The target is a rhodanese-like domain-containing protein from Streptomyces acidiscabies.

Target sequence: MPDATGGWRRGGEAPYATPVPPVVDADWVRAHPGPLVLADVRWFLDGRSGYDAYLAGHLPGAVWVDVDTVLSAPPDPAGGRHPVPEPGEFAWALGLLGIGDGTTVVAYDADGGAYAARLVWLLRSTGRDAALLDGGLVGRSGAIETGAV

Starting binder sequence: MTRAEREFLEALENAQEVNDAVHRIVKAAGGNVTPEQKREFDAREDQARRDVVRAVARLRRAYREEKRRRQ

Folding the sequences together gives this model.
């Protein structure tokens, strides 16, 4: 039965049961033994395109996750910029991004982590391992990749 | 679960609840909300987002402190 979050509250698993901590760094990512996807979740309140920013530079191999379509249902012009997505629509979008049931997702953005955190929460609500990337996009020693993955 | 982790999850849950509640209200009204209602909804969503940013900052600090202790 849906609750105040439109069916996202409690998929039957407690989020704190996962062995993946909510924040990881590049060393953790490099050492992770299973399938892992880096997710670029940049969205800008000032109207700049997150996708254009992604194409201009992102972590190697990172997939772009669109806040407006993957992490949100269609908005109403009168309000509600990022309505909670339908769980089935979200699961379908994950499949298109190559994120399977056993895939660990590590997310970053450009806005203090709020959009990356939204992805992490949605994924954990479906029983998947997910974490925020400490250090964000390209630190002092990180490589940059351009173009779509 | 640590206190920072619990606060992080609570902030995220609250943000999703705010987004969903605003969406339901606007949809039930057929998109017919007053300018004052729109400003209120935007403010609630913006505050929830800022609360998540604060929670993330605390979570990252706790993570870095824990990492140092294990070295």
């Amino acid at each position: 039965m849906p609750d105040a979050t439109g069916g996202w509250r409690r998929g039957g698993e407690a989020p704190y049961a996962t062995p993946v901590p909510p924040v990881v760094d590049a060393d953790w990512v490099r050492a992770h033994p299973g399938p892992l996807v880096l997710a670029d979740v940049r969205w800008f309140l000032d109207g700049r395109s997150g996708y254009d920013a992604y194409l201009a530079g992102h972590l190697p191999g990172a997939v772009w996750v669109d806040v407006d379509t993957v992490l949100s249902a269609p908005p109403d012009p009168a309000g509600g910029r990022h309505p909670v997505p339908e769980p089935g629509e979200f699961a379908w979008a994950l499949g298109l991004l190559g994120i399977g049931d056993g895939t660990t997702v590590v997310a970053y953005d450009a806005d203090g982590g709020a959009y990356a955190a939204r992805l992490v929460w949605l994924l954990r609500s479906t029983g998947r391992d997910a974490a925020l990337l400490d250090g964000g996009l390209v630190g002092r020693s990180g490589a940059i990749e351009t173009g779509a993955v | 679960m640590t206190r920072a982790e619990r606060e992080f999850l609570e902030a995220l849950e609250n943000a999703q609840e705010v987004n969903d509640a605003v969406h339901r209200i606007v949809k039930a009204a057929g998109g017919n909300v007053t300018p004052e209602q729109k400003r209120e909804f935007d403010a609630r969503e913006d505050q929830a987002r800022r609360d998540v940013v604060r929670a993330v900052a605390r979570l990252r600090r706790a993570y870095r402190e824990e990492k140092r202790r294990r070295q």

All structures and effects on binding described here are computed predictions, not measurements.

For E13→D + R64→F in the binder, the model expects binding to fall relative to the starting design, which remains the baseline. Position 13, in helix 1, only grazes the target with either acid. In helix 2, R64 forms a salt bridge with target D134, whereas phenylalanine can only rest against that residue, and binder Y63 also loses touch with it. The missing charge pair is the likeliest cause, although the swaps are not tested separately.

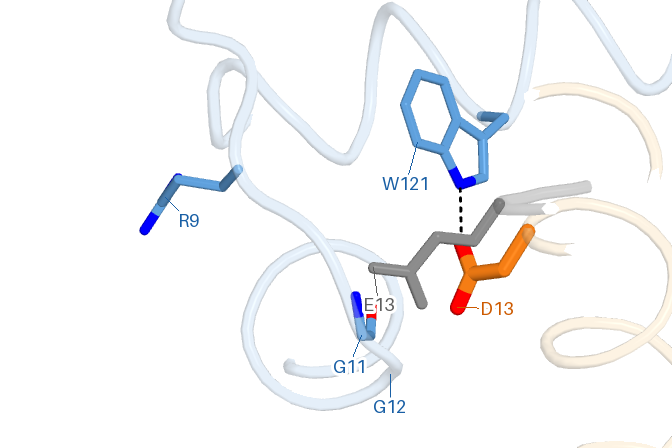
E13→D near target G11 and W121, with the old side chain in gray, the new one in orange and target residues in blue. Dashes in these pictures mark polar contacts in a single prediction; only those that persist from model to model count as bonds in the text.

The predicted binding outcome for D20→L + V22→S, compared with the baseline, is a loss. Both sites lie in helix 1 and start with little contact. Leucine settles against target V84, while serine gives up the valine's faint touch on target G80. These small changes do not explain the decline, and the mutant is dropped.

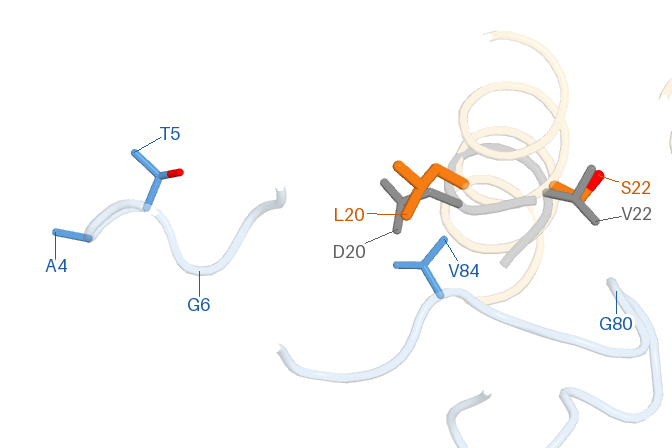
D20→L + V22→S with target A4, T5, G6, G80 and V84.

Consider Q16→F + N19→D. Predicted affinity rises, and this mutant becomes the baseline. In helix 1, Q16 lies against target V84 and W121 and hydrogen-bonds to target R118. Phenylalanine gives up that bond but extends the nonpolar contact to target W8 and L122. One turn along, D19 trades the asparagine's bond to the backbone of target H82 for a salt bridge with target R118. The swaps appear complementary, with a ring filling a hydrophobic patch while an acid takes over the arginine.

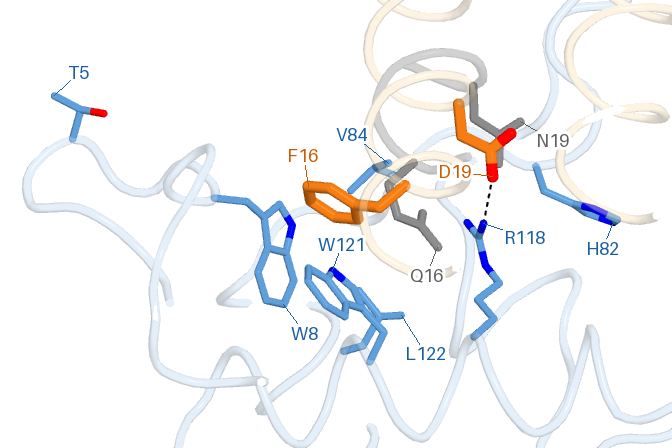
Q16→F + N19→D with target W8, H82, V84, R118, W121 and L122.

Benchmarked against the baseline, L9→W + L12→F ranks higher for predicted binding, and both helix 1 swaps are carried forward. L9 contacts target Y16, whereas tryptophan lies against target W121 and R124, where a broad ring suits both an aromatic neighbor and an arginine. F12 keeps the leucine's contacts with target A117 and W121 and adds R118. Binder E13 also gains a hydrogen bond to target W121. Fuller coverage around that tryptophan plausibly helps, but neither swap can be credited alone.

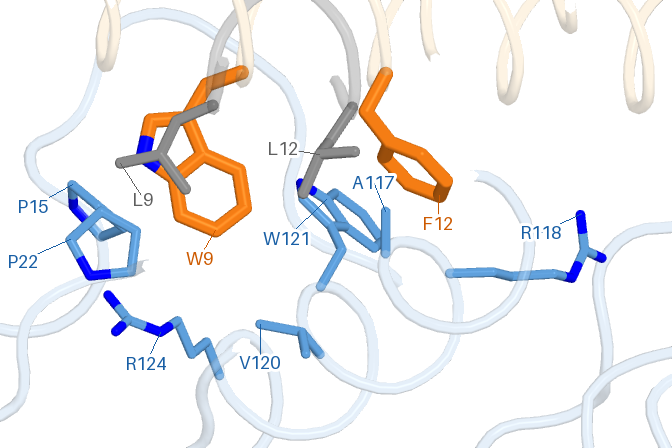
L9→W + L12→F with target A117, R118, W121 and R124.

Relative to the baseline, W9→L + D20→E + R49→D + Y63→R is predicted to bind far worse and is discarded. Leucine at 9 leaves target W121 and R124 for Y16 and P22, while E20 stays on target V84. In helix 2, D49 loses the arginine's contact with target Y115 and puts a negative charge near target D111. R63 holds target V23 but loses the tyrosine's hydrogen bonds to D25. The missing tryptophan and the charge reversal are both plausible causes.

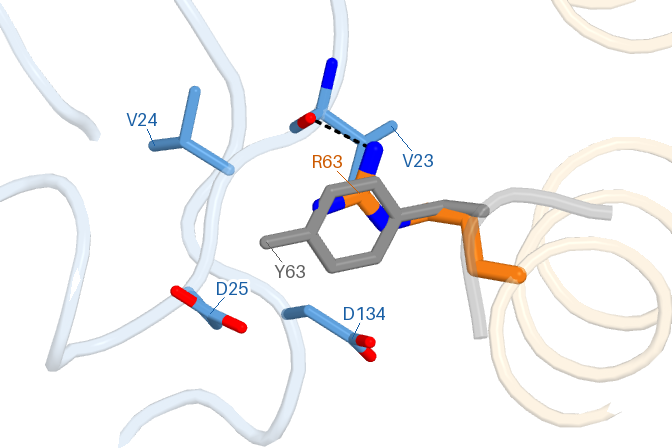
Y63→R with target V23, V24, D25 and D134.

For F16→V + E17→L, predicted binding moves sharply downward, and the baseline stands. F16 spans target W8, V84, P85, R118, W121 and L122, but valine reaches only W121. Binder E13 also loses its hold on that tryptophan. Position 17 merely brushes target R10 as glutamate and makes no lasting contact as leucine. The loss probably comes from position 16, where a short, branched side chain cannot cover the patch.

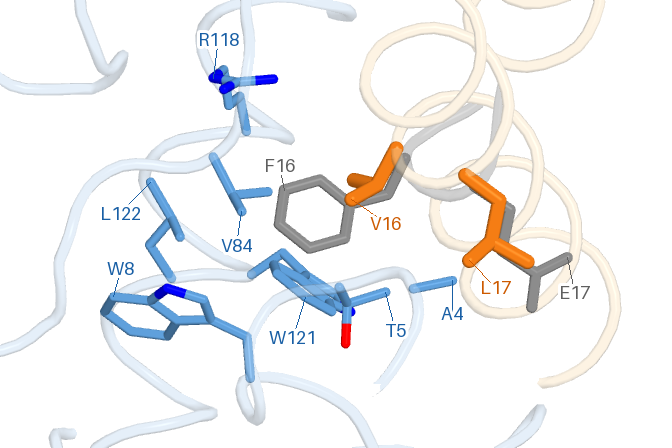
F16→V + E17→L with target W8, V84, R118, W121 and L122.

For F16→V + V53→Q, the model expects binding to fall steeply, so neither swap is kept. Valine at 16 retains only target V84 and W121. In helix 2, Q53 preserves the contact with target G112 and adds hydrogen bonds to target D111, without rescuing the mutant. A large loss with each of two different partner swaps points to F16→V as the common cause.

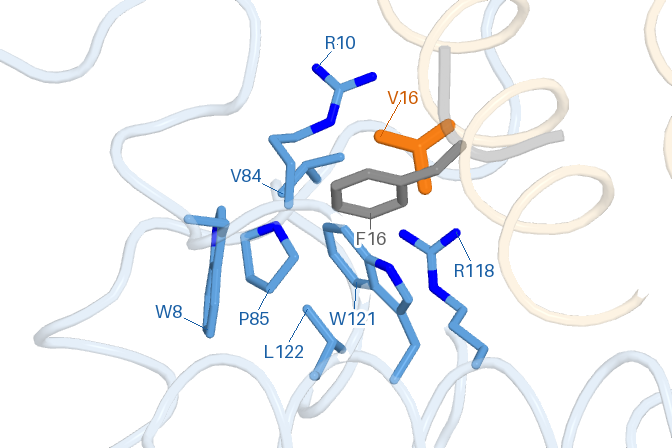
F16→V with target W8, V84, P85, R118, W121 and L122.

The computed binding outcome for F12→I + D20→N + E45→Q + Y63→R is a wash, and the baseline is retained. I12 keeps target A117 and W121 but releases R118, while N20 adds hydrogen bonds to the backbone of target A4 and V84. In helix 2, Q45 replaces a salt bridge to target R81 with a bond to its backbone. R63 again gives up target D25 while holding V23. Unless gains mask losses, neither ring is essential, and Y63→R alone is unlikely to explain the earlier large drop.

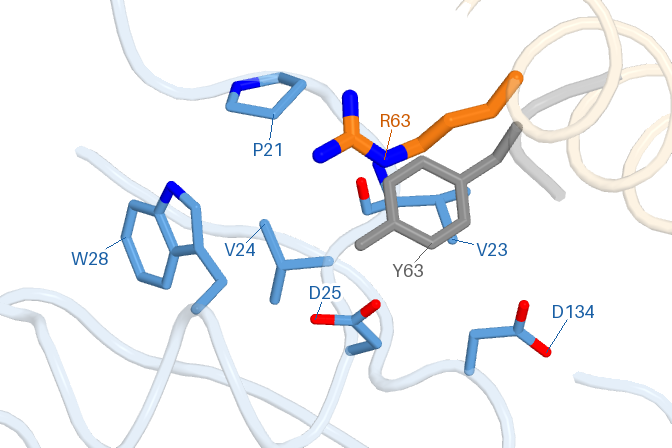
Y63→R with target P21, V23, V24, D25 and D134.

Consider V56→Q + Y63→F. Predicted affinity is lowered, and the mutant is set aside. In helix 2, V56 sits against target G113 and L132. Glutamine stays by L132 and bonds to the backbone of target G112 and G113, but neighboring binder R60 loses close contact with target V23 and D134. F63 covers the same surface as tyrosine without the hydrogen bonds to target D25. Since those bonds also vanish in the preceding, neutral mutant, a longer, polar residue at the snug position 56 is the stronger suspect.

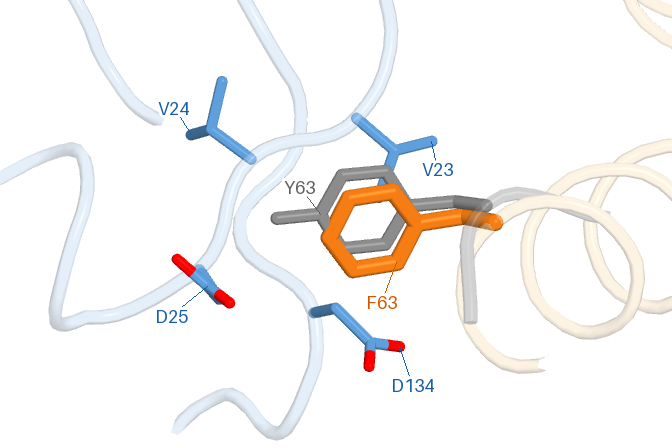
Y63→F with target V23, V24, D25 and D134.

Against the baseline, V26→S + K38→H + D46→N + K67→R ranks far lower for predicted binding and is not adopted. Late in helix 1, S26 hydrogen-bonds to target D76 but loses the valine's contact with G79. In helix 2, position 38 touches target A78 as either residue. N46 reduces a salt bridge with target R81 to a hydrogen bond, and R67 pairs with target D25 but no longer D27. Weaker charge pairing and poorer loop contact may add up, though their shares are unknown.

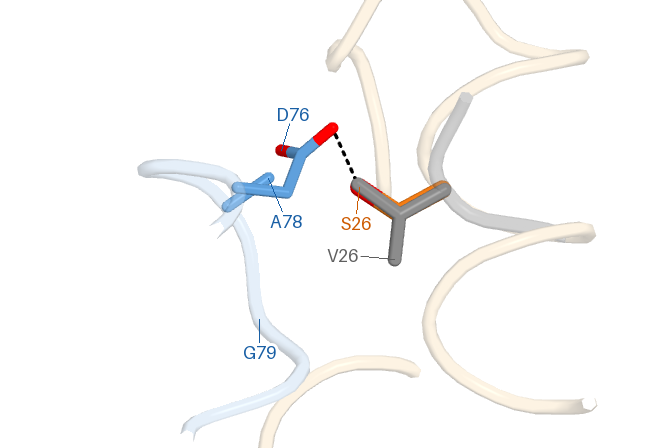
V26→S with target D76, A78 and G79.

V26→I + E45→D is predicted to bind worse than the baseline, which is unchanged. Isoleucine keeps target D76 and G79 and adds A78, and the shorter acid at 45 still forms a salt bridge with target R81. The contacts offer no clear reason for the loss. Even conservative swaps may disturb the fit against this target loop.

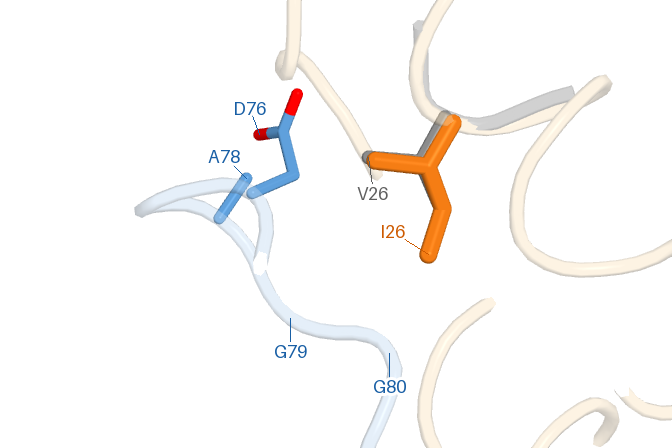
V26→I with target D76, A78, G79 and G80.

For W9→I + E13→S + V26→G + V53→H, the predicted direction of binding is downward, and none of the swaps is kept. I9 makes a backbone hydrogen bond to target W121 but loses the ring's broad contact with W121 and R124. S13 leaves target W121 while staying by G11 and G12. G26 hardly reaches the target, and H53 shifts from target G112 to A114. Thinner coverage of W121 may be responsible, and glycine may also loosen helix 1.

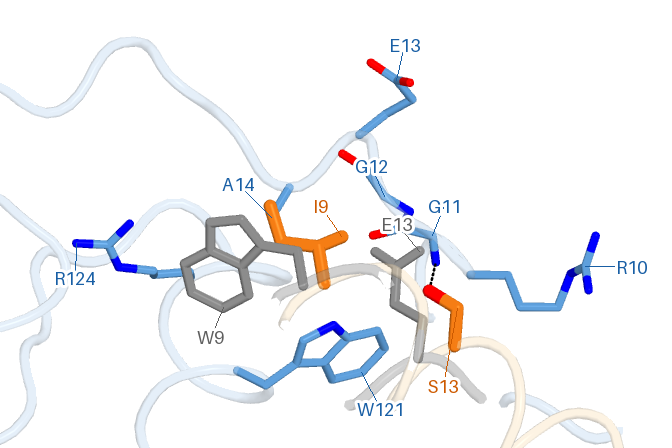
W9→I + E13→S with target G11, G12, W121 and R124.

For F8→Q + F16→Q, the model expects binding to fall, and the baseline keeps both rings. In helix 1, F8 covers target A117 and L132, whereas glutamine only skims A117. Q16 regains its original hydrogen bond to target R118 but keeps only V84 from the hydrophobic patch, and binder D19 loses its salt bridge to R118. Polar amides appear to be poor substitutes on these largely nonpolar surfaces.

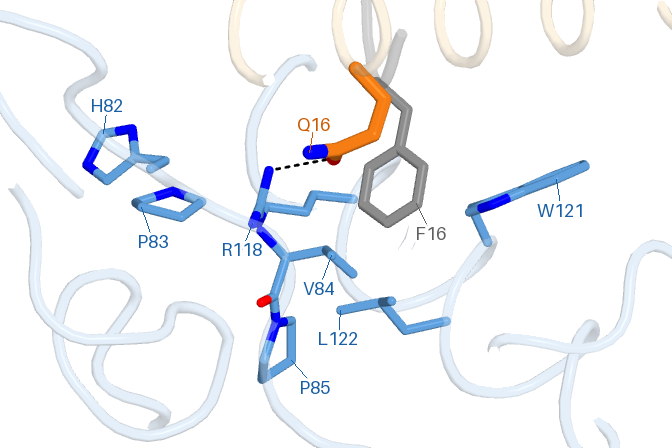
F16→Q with target V84, P85, R118, W121 and L122.

The predicted binding outcome for F12→A + E17→L + G31→K + Y63→S is a gain, making this mutant the new baseline. A12 touches only target W121, and S63 keeps just a trace of the tyrosine's contact with target V23. Neither L17 nor K31, in the binder's loop, engages the target consistently. Elsewhere, binder F8 and W9 gain target P22, and binder R49 gains target A114. Smaller side chains may let the helices settle differently, but the contacts neither clearly explain the gain nor single out a swap. The result also suggests that E17→L was not behind the earlier loss with F16→V.

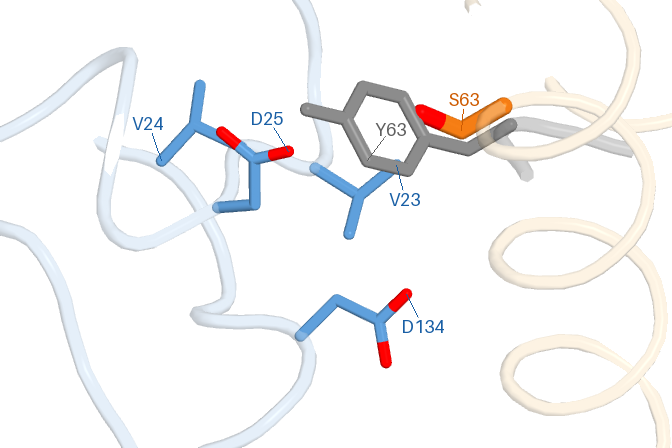
Y63→S with target V23, V24, D25 and D134.

Consider D42→P + R49→Q. Predicted affinity is essentially unchanged, and the baseline stays. In helix 2, proline removes the salt bridge between D42 and target R81. Q49 gives up the bridge to target D111 and the contact with A114, but hydrogen-bonds to target Y115. Both bridges seem dispensable here, perhaps because binder E45 and D46 still serve R81 and the new hydrogen bond offers some compensation.

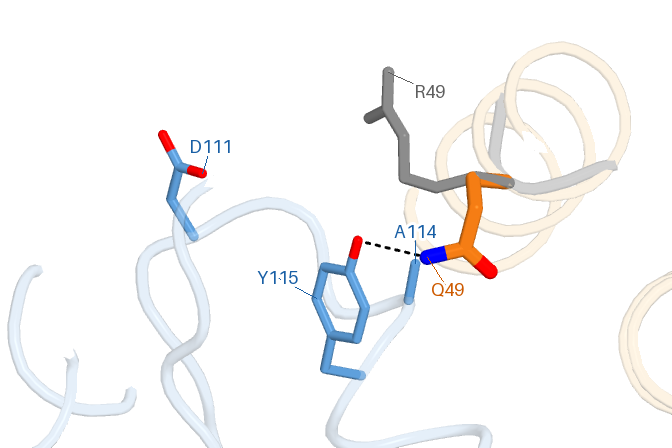
R49→Q with target D111, A114 and Y115.

Benchmarked against the baseline, D20→M + D42→E + V52→W + R60→H ranks far lower for predicted binding and is dropped. M20 keeps target T5 and V84, and E42 stays against target R81 without the salt bridge. In helix 2, V52 rests on target A114, while the much larger tryptophan reaches A117 and R118 instead. Binder R49, V53 and V56 lose contacts, suggesting that the ring wedges this helix away. H60 retains a hydrogen bond to target D134 but loses the salt bridge and the bond to the backbone of target L133.

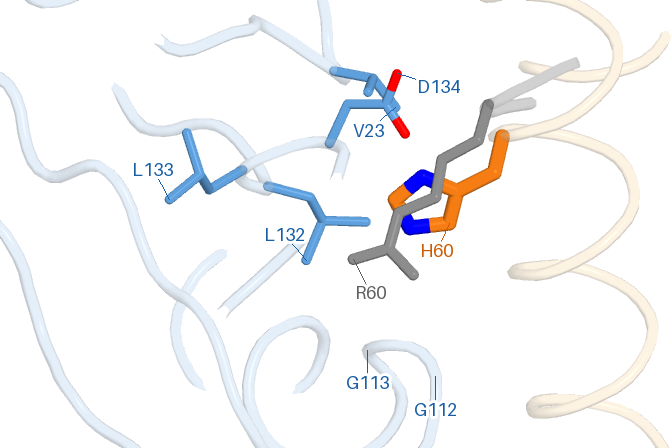
R60→H with target V23, L132, L133 and D134.

H23→S + D42→E is predicted to bind about as well as the baseline and is not carried forward. In helix 1, serine largely gives up the histidine's contact with target P83. E42 again touches target R81 without a salt bridge, while binder E45 gains contact with that arginine. Both sites appear tolerant, which shifts suspicion for the preceding loss away from D42→E.

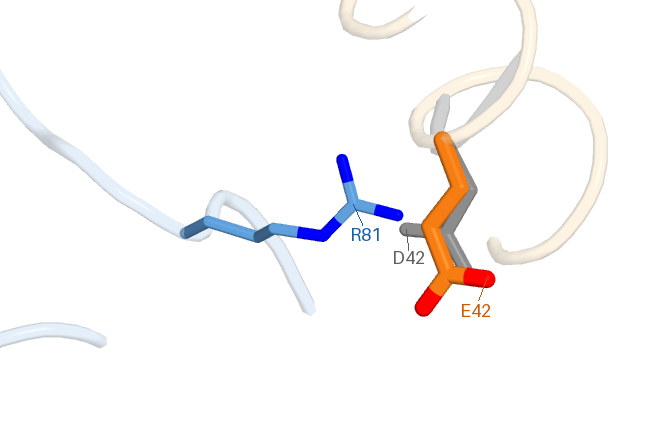
D42→E with target R81.

For L59→Y + R60→H, predicted binding moves downward, leaving the baseline in place. In helix 2, tyrosine contacts target P22 and V23 just as leucine does. H60 touches target V23 and hydrogen-bonds to D134, but again lacks the arginine's salt bridge and its bond to target L133. Binder R64 and K67 also lose their bridges to target D134 and D27, respectively. A shorter, mostly uncharged histidine probably suits this acidic area poorly, although the bulkier tyrosine may contribute.

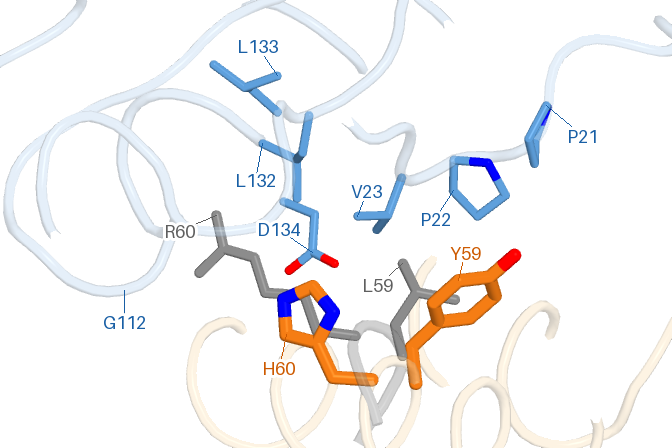
L59→Y + R60→H with target P22, V23, L133 and D134.

The best design overall carries L9→W + L12→A + Q16→F + E17→L + N19→D + G31→K + Y63→S. It is predicted to bind far better than the starting design, and its modelled interface is confident.

Final binder sequence: MTRAEREFWEAAENAFLVDDAVHRIVKAAGKNVTPEQKREFDAREDQARRDVVRAVARLRRASREEKRRRQ

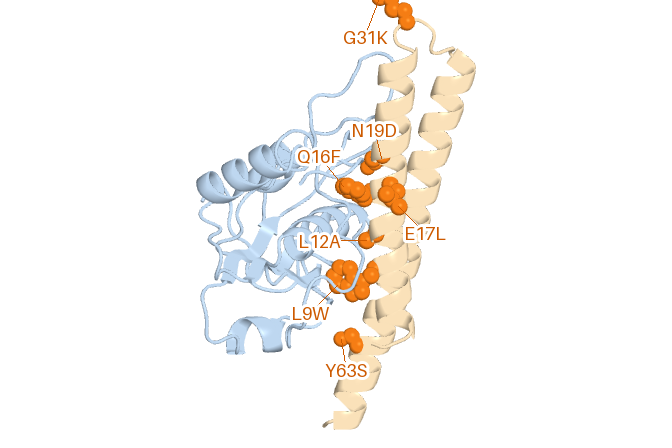
The whole final complex, with the target in pale blue, the binder in pale orange and side chains that differ from the start as orange spheres.

The predictions favor a binder whose first helix presents aromatic rings to the surface around target W121. The best-supported position is binder F16, against target W8, V84, W121 and L122, followed by W9, against target P22, V120, W121 and R124. Binder F8 covers target P22, A117 and L132, and an acid at 19 pairs with target R118. Elsewhere the predictions favor compact nonpolar residues, with binder V26 on the target's D76–G79 loop and V52 and V56 against target G113, A114 and L132. They also favor matched charges: binder acids at 45 and 46 for target R81, arginines at 60 and 64 for target D134, and lysine at 67 for target D25 and D27.

Because every mutant combines swaps, these preferences are inferences. The changes to avoid are removing the rings at binder positions 8, 9 and 16, enlarging 52 or 56, replacing V26, reversing the charge at 49, and neutralizing 46, 60 or 64. Positions 12 and 63 accept small residues, and 23 and 42 appear flexible. Added hydrogen bonds do not by themselves signal better predicted binding, which appears to depend more on aromatic coverage, close fit and complementary charge.